The binder covered a largely hydrophobic patch of β-strands on a DUF551 domain-containing protein from Enterobacterales, together with a glycine-rich turn, its flanking strands and the C-terminal tail. The binder was an antibody Fv whose heavy chain lay over the patch and tail, while both chains gripped the turn. All structures and effects on binding were computational predictions based on the modelled interface, and none was measured.

Target sequence: MKWISVGDSLPETRSQFQMVIVASNKGIGVANYNKVNGFERVVLNGGTQYSRLEISHWMYLPEDPVS

Starting Fv: VH: EVQLVESGGGLVQPGGSLRLSCAASGYTSSHPFIHWVRQAPGKGLEWVGMILRVVGHTRFNPNFKDRFTISADTSKNTAYLQMNSLRAEDTAVYYCATLFNPVTNSWYWGQGTLVTVSS VL: DIQMTQSPSSLSASVGDRVTITCKSSQSIYNDDIDKNYLAWYQQKPGKAPKLLIYWASNLYSGVPSRFSGSGSGTDFTLTISSLQPEDFATYYCQQTLKIPFTFGQGTKVEIK

Here is the predicted structure of the unmutated complex.
């Protein structure tokens, strides 16, 4: 629900693939975060991929419902 | 494995309204985008719009912006397409889809739901 | 908006024929950031959702027979079926995803015989 500035903190990495929501100068989308490479594989509008963009803010995806 | 099931299609009169549902099941946190795409009988595919479910961020084909809205209920893993002021040319199968694999830019598609606009 | 124009609208061909379908975009769909063209090819059979054949203009999707290939760059793209098979009877669509609204070509119906 709340945007986190990259200047304040960065996503915690896990051993498994996980996406985060990102805000960039080209729009809002999702990206992978990696401690070594940063935000990568940015997807805007559900279909327009960039290798990297300048990211200003991010947010965790919510957990899936318990099934 | 993610599954998408559209529902809510049916017969509606011109000028009427209809709300379609796209229920997602399976591991949905890795598939946050929902697209709506329609196909009139015997015609091609037309992208209607999309939602990034968690934040409610939407983008539309301008052809539909004034009459259609897209929303989501994250607690139900369901996206909605609200269609208002329906016309005969809105008769189509409506698909929902999600970005399945960003490496291949592949989408996973539901089976579609038929909307018929006729008096 | 980026318009996608396919040719031909329909064609008839015999099993074993080489089939070529073209798709032209109204502006370039190449993105130099990732060095890719944002062009996909789909196959659709009656009553079914579209099935991905080719991504990034020329990459064959997993499980798709090697008789399918894609080529082109910028504004001009081609889907080729090198030896048409009976199961290839379908309608084919190109799609761009560089800019919203994402747009499809109008489709090419391929009929056997």

Heavy- and light-chain residues are prefixed H: and L:, and unprefixed residues belong to the target. Numbering is sequential along each chain rather than following an antibody scheme. Each mutant was built on and compared with the current lead, initially the starting Fv.

## Mutant 1: H:L99I

With H:L99I, the Fv ended up binding worse in the prediction. The CDR-H3 leucine had rested against V43, whereas the mutant could not be placed reliably on the target. Isoleucine branches closer to the backbone, so shape may have mattered here beyond hydrophobicity alone.

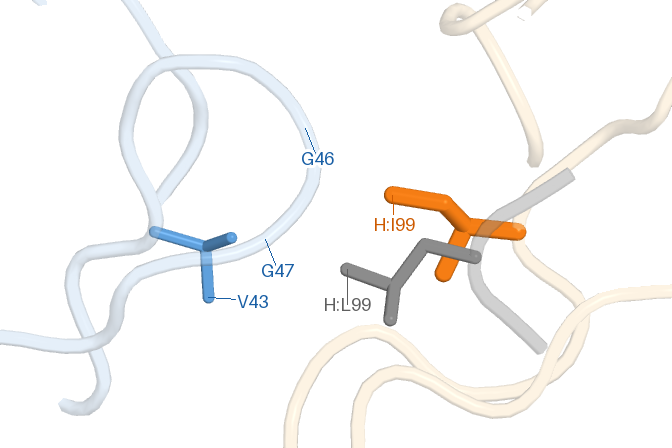
H:L99I is shown with the old side chain in gray, the new one in orange, and target residues V43, G46 and G47 in blue. Only one of the repeated predictions is pictured each time, with dashes for its possible hydrogen bonds; the text follows the consensus of the predictions, so the two can differ.

## Mutant 2: L:T97S

Predicted affinity for the L:T97S mutant stayed about the same. Serine preserved this CDR-L3 position's main-chain hydrogen bond to T48 but not threonine's bond to the G47 backbone. Main-chain bonds from H:T28 and H:S29 to D64 also disappeared, apparently at little cost.

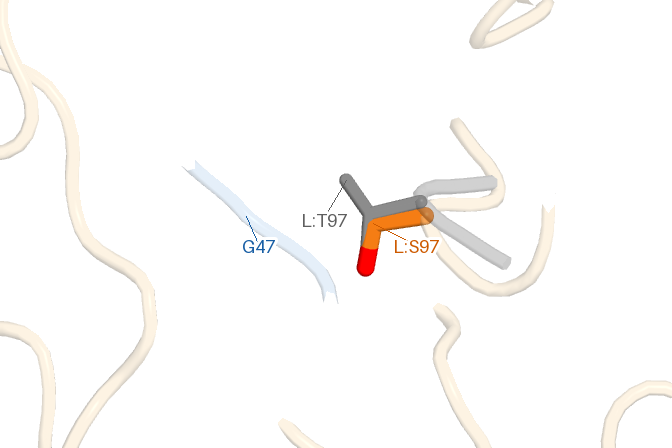
L:T97S is shown beside target residue G47.

## Mutant 3: H:G26R

The computed verdict on H:G26R was that binding held steady. The CDR-H1 glycine had only grazed D64, and arginine found no lasting partner despite the nearby negative charge. Elsewhere, some contacts were gained and others lost.

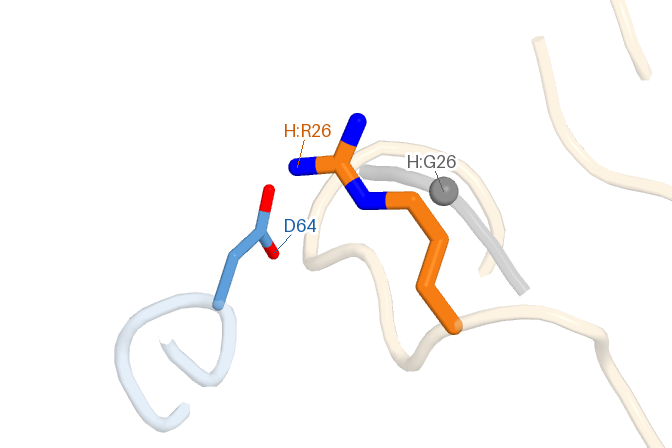
H:G26R is shown with target residue D64.

## Mutant 4: L:F102K

Relative to the current lead, L:F102K was predicted to be a weaker binder. The CDR-L3 phenylalanine had lain against N45 and G47 at the turn. Lysine instead hydrogen-bonded to the N45 backbone, and H:F33 lost contact with G29 and N45. A flexible, charged side chain was probably a poor substitute for the ring's flat surface.

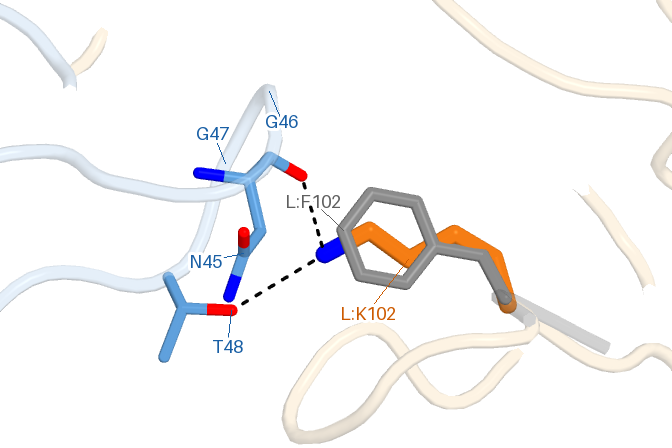
L:F102K is shown with target residues N45 to T48.

## Mutant 5: H:V55P

With H:V55P, modelled binding ended up far worse. Valine in CDR-H2 had nestled against I21 and M59 in the hydrophobic patch, and the mutant gave no dependable binding geometry. Proline restricts the backbone and lacks an amide hydrogen, which may have distorted the loop.

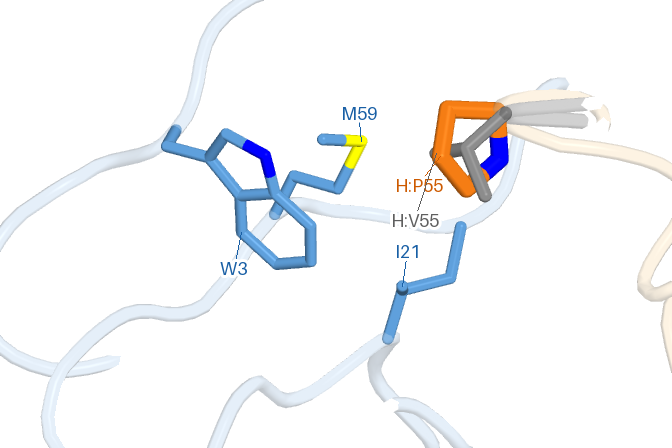
H:V55P is shown with target residues W3, I21 and M59.

## Mutant 6: H:L52R

Predicted affinity for the H:L52R mutant fell sharply. The CDR-H2 leucine had covered G29, where the lack of a side chain allows close approach to the strand. The mutant's placement was uncertain, but a long, charged arginine would plausibly be hard to bury there.

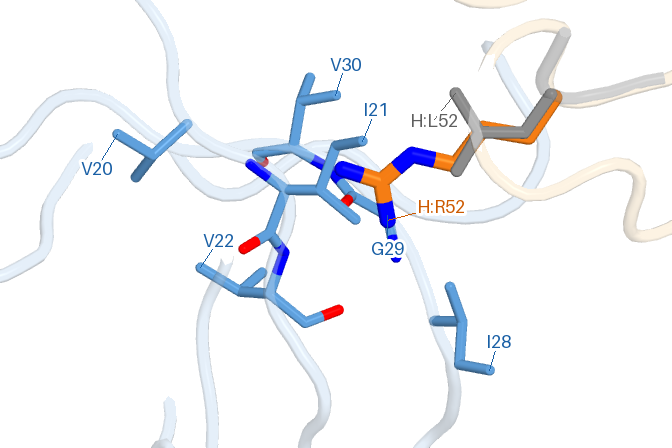
H:L52R is overlaid on the current lead's pose, with target residues V20 to V22 and I28 to V30.

## Mutant 7: H:V55W, H:R59T and H:N105H

For H:V55W, H:R59T and H:N105H together, the computed verdict was much weaker binding. Previously, H:V55 had contacted I21 and M59, H:R59 had hydrogen-bonded to N45, and H:N105 had brushed G47. No trustworthy arrangement emerged for the mutant. Crowding by tryptophan or loss of the N45 bond could have contributed, but the effects could not be separated.

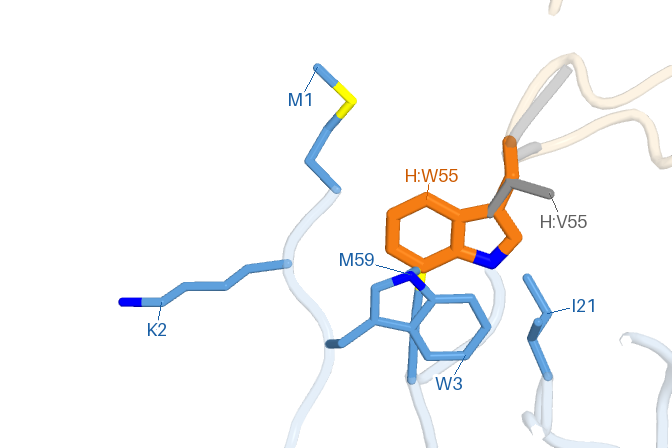
H:V55W is overlaid on the current lead's pose, with target residues M1 to W3, I21 and M59.

## Mutant 8: H:S29H, H:S30I and L:F102Y

As a variant of the current lead, the combination of H:S29H, H:S30I and L:F102Y was predicted to bind about equally well. Histidine gave up the hydrogen bonds from H:S29 to D64, and H:T28 lost its main-chain bond to the same residue. H:I30 leaned on D64, whereas serine had only skimmed M19. L:Y102 retained the ring contacts with N45 and G47 and added hydrogen bonds around the turn. Gains there may have offset losses at the tail.

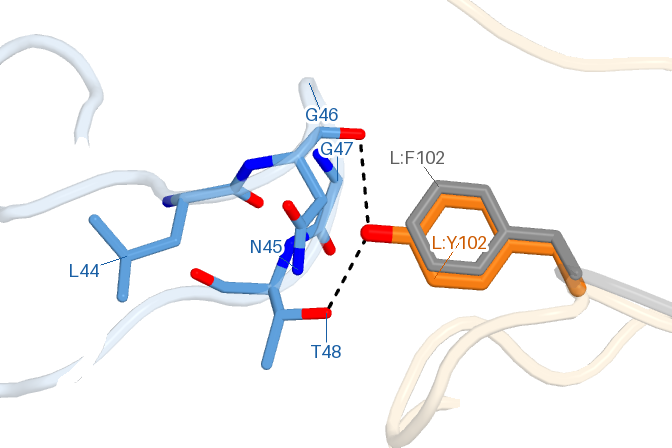
L:F102Y is shown with target residues L44 to T48.

## Mutant 9: L:I100T

As for L:I100T, the Fv ended up with poorer predicted binding. Isoleucine in CDR-L3 had pressed against N45, which the smaller, more polar threonine scarcely reached. The H:T28 main-chain bond to D64 was also lost. Although N45 is polar, it appeared to benefit from nonpolar cover.

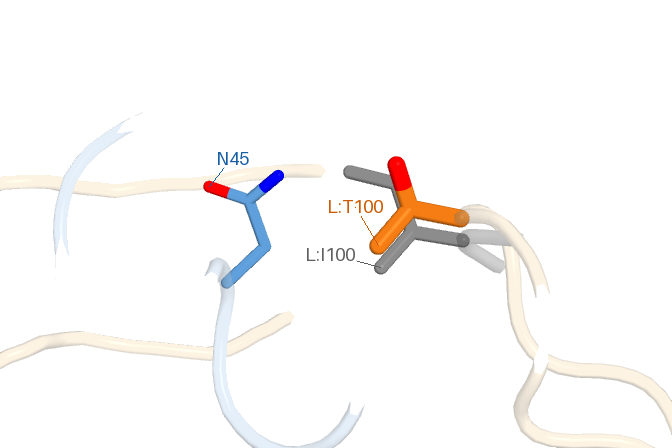
L:I100T is shown beside target residue N45.

## Mutant 10: L:D33I

Predicted affinity for the L:D33I mutant dropped steeply. The CDR-L1 aspartate had hydrogen-bonded to the S51 backbone, which an isoleucine side chain cannot do. Losing that anchor was a plausible cause, although the mutant complex was too uncertain for contacts to be assigned.

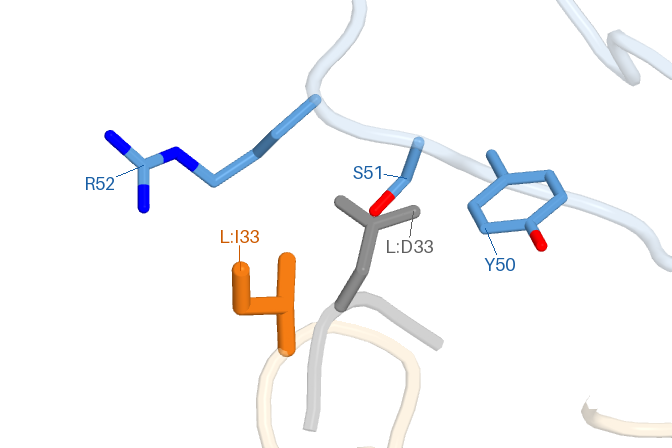
L:D33I is shown with target residues Y50, S51 and R52.

## Mutant 11: L:I34Y

The computed verdict on L:I34Y was improved binding. Tyrosine kept the contacts that the CDR-L1 isoleucine had made with Y50 and S51 and extended them to Q49. Its broader ring probably covered more of the strand leaving the turn. This mutant became the current lead.

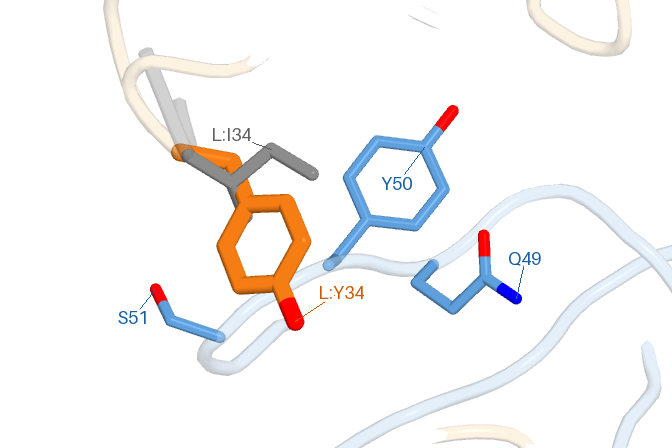
L:I34Y is shown with target residues Q49, Y50 and S51.

## Mutant 12: L:F102Y

Added to the current lead, L:F102Y gave a stronger predicted binder. The ring still lay against N45 and G47, while tyrosine added hydrogen bonding to the backbone of L44, N45, G47 and T48 and to the T48 side chain. Its hydroxyl seemed to satisfy the turn's polar groups without sacrificing packing, as lysine had. This suggested that the heavy-chain mutations in mutant 8 had masked a benefit, although the backgrounds differed. L:F102Y was carried forward with L:I34Y.

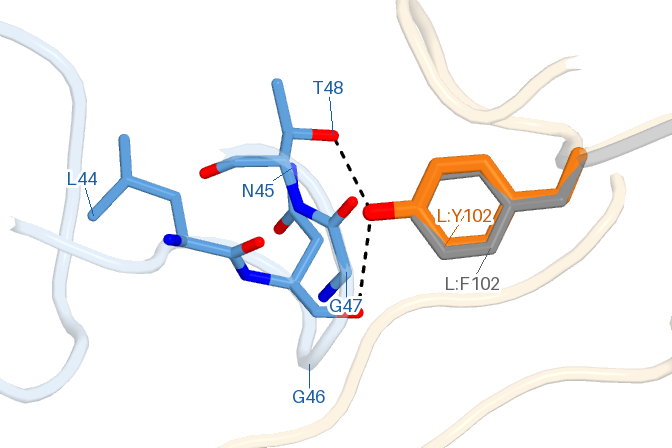
L:F102Y is shown beside target residues L44 to T48.

## Mutant 13: H:H31I

With H:H31I, the Fv ended up binding far worse in the model. The CDR-H1 histidine had made no persistent target contact, and isoleucine merely grazed M19. Elsewhere, H:P32 gained contact with V30, and Q49 exchanged a hydrogen bond with H:N105 for one with L:Y34. These shifts did not explain so large a decline.

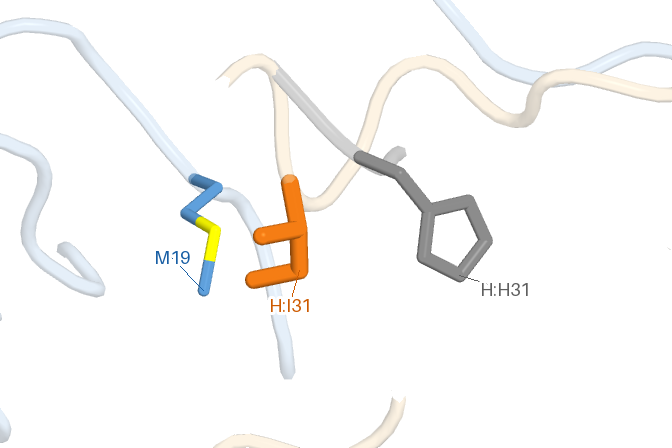
H:H31I is shown with target residue M19.

## Mutant 14: H:S29F, H:V55I and L:Y38Q

Predicted affinity for the mutant combining H:S29F, H:V55I and L:Y38Q went up. H:F29 replaced serine's side-chain hydrogen bond to D64 with a main-chain one and settled against P62. H:I55 kept valine's contacts with I21 and M59 and also reached W3. L:Q38 gave up tyrosine's packing against T48, retained the bond to the Q49 backbone, and added bonds to the G47 backbone and Q49 side chain.

Elsewhere, H:T28 met P65, H:P32 met M19 and L:N31 bonded to the Q49 backbone, while H:Y27 lost contact with D64. Both fuller nonpolar coverage and added hydrogen bonding may have helped, but no single mutation could be credited. All three were carried forward.

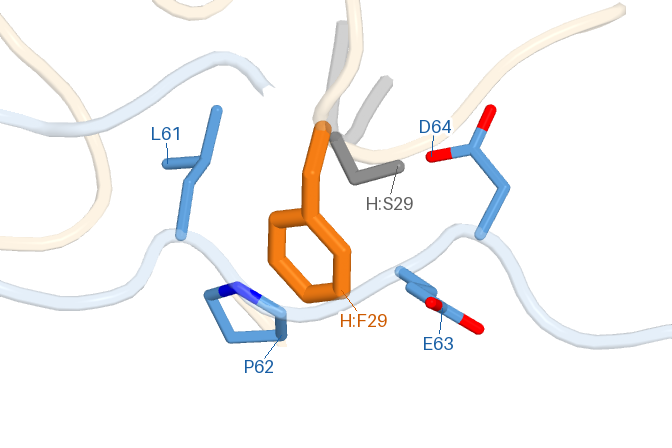
H:S29F is shown with target residues L61 to D64.

## Mutant 15: H:M50S

The computed verdict on H:M50S was that binding worsened. The CDR-H2 methionine had buttressed N45, whereas serine hydrogen-bonded to its backbone. H:F33 also lost contact with V43, and L:Q38 its bond to the Q49 backbone. The new polar contact apparently could not replace the lost bulk.

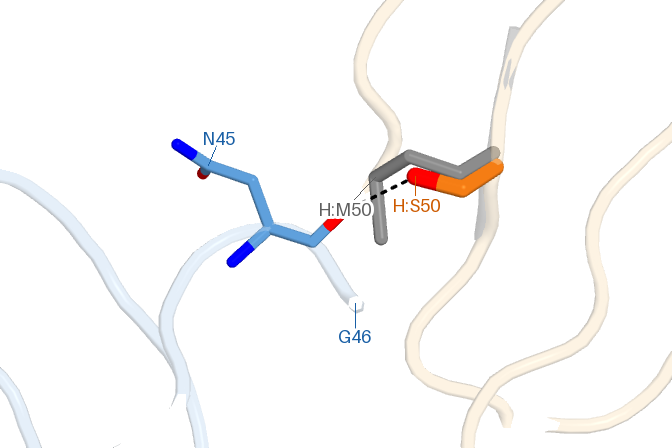
H:M50S is shown with target residues N45 and G46.

## Final design and target preferences

Mutant 14 was the best design overall, carrying H:S29F, H:V55I, L:I34Y, L:Y38Q and L:F102Y. It was predicted to bind far better than the starting Fv, and its interface was modelled with confidence.

Final Fv: VH: EVQLVESGGGLVQPGGSLRLSCAASGYTFSHPFIHWVRQAPGKGLEWVGMILRVIGHTRFNPNFKDRFTISADTSKNTAYLQMNSLRAEDTAVYYCATLFNPVTNSWYWGQGTLVTVSS VL: DIQMTQSPSSLSASVGDRVTITCKSSQSIYNDDYDKNQLAWYQQKPGKAPKLLIYWASNLYSGVPSRFSGSGSGTDFTLTISSLQPEDFATYYCQQTLKIPYTFGQGTKVEIK

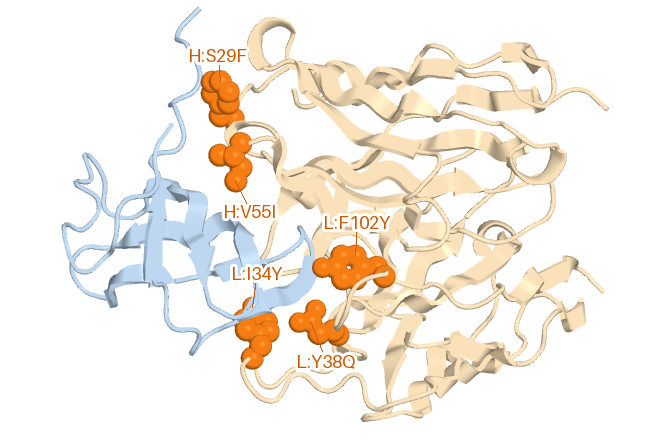
The final complex is shown with the target in pale blue, the binder in pale orange, and side chains that differ from the start as orange spheres.

At the turn and the stretch following it, the predictions favored hydrogen bonding combined with close packing. This meant tyrosine at L:102, bulky nonpolar residues at H:50 and L:100 against N45, an aromatic ring at L:34, and aspartate at L:33 for the S51 backbone. Across the hydrophobic surface, they favored leucine at H:52 and H:99 and valine or isoleucine at H:55, alongside the unvaried H:F33 and H:V54. The tail was held by H:T28 and H:F29, although H:F29, H:I55 and L:Q38 were supported only as a set.

The predictions disfavored trading packing around N45 for small polar or charged side chains, placing arginine over G29 or proline at H:55, and substituting isoleucine at H:99 or L:33. They also favored keeping H:H31, despite its lack of steady contact with the target.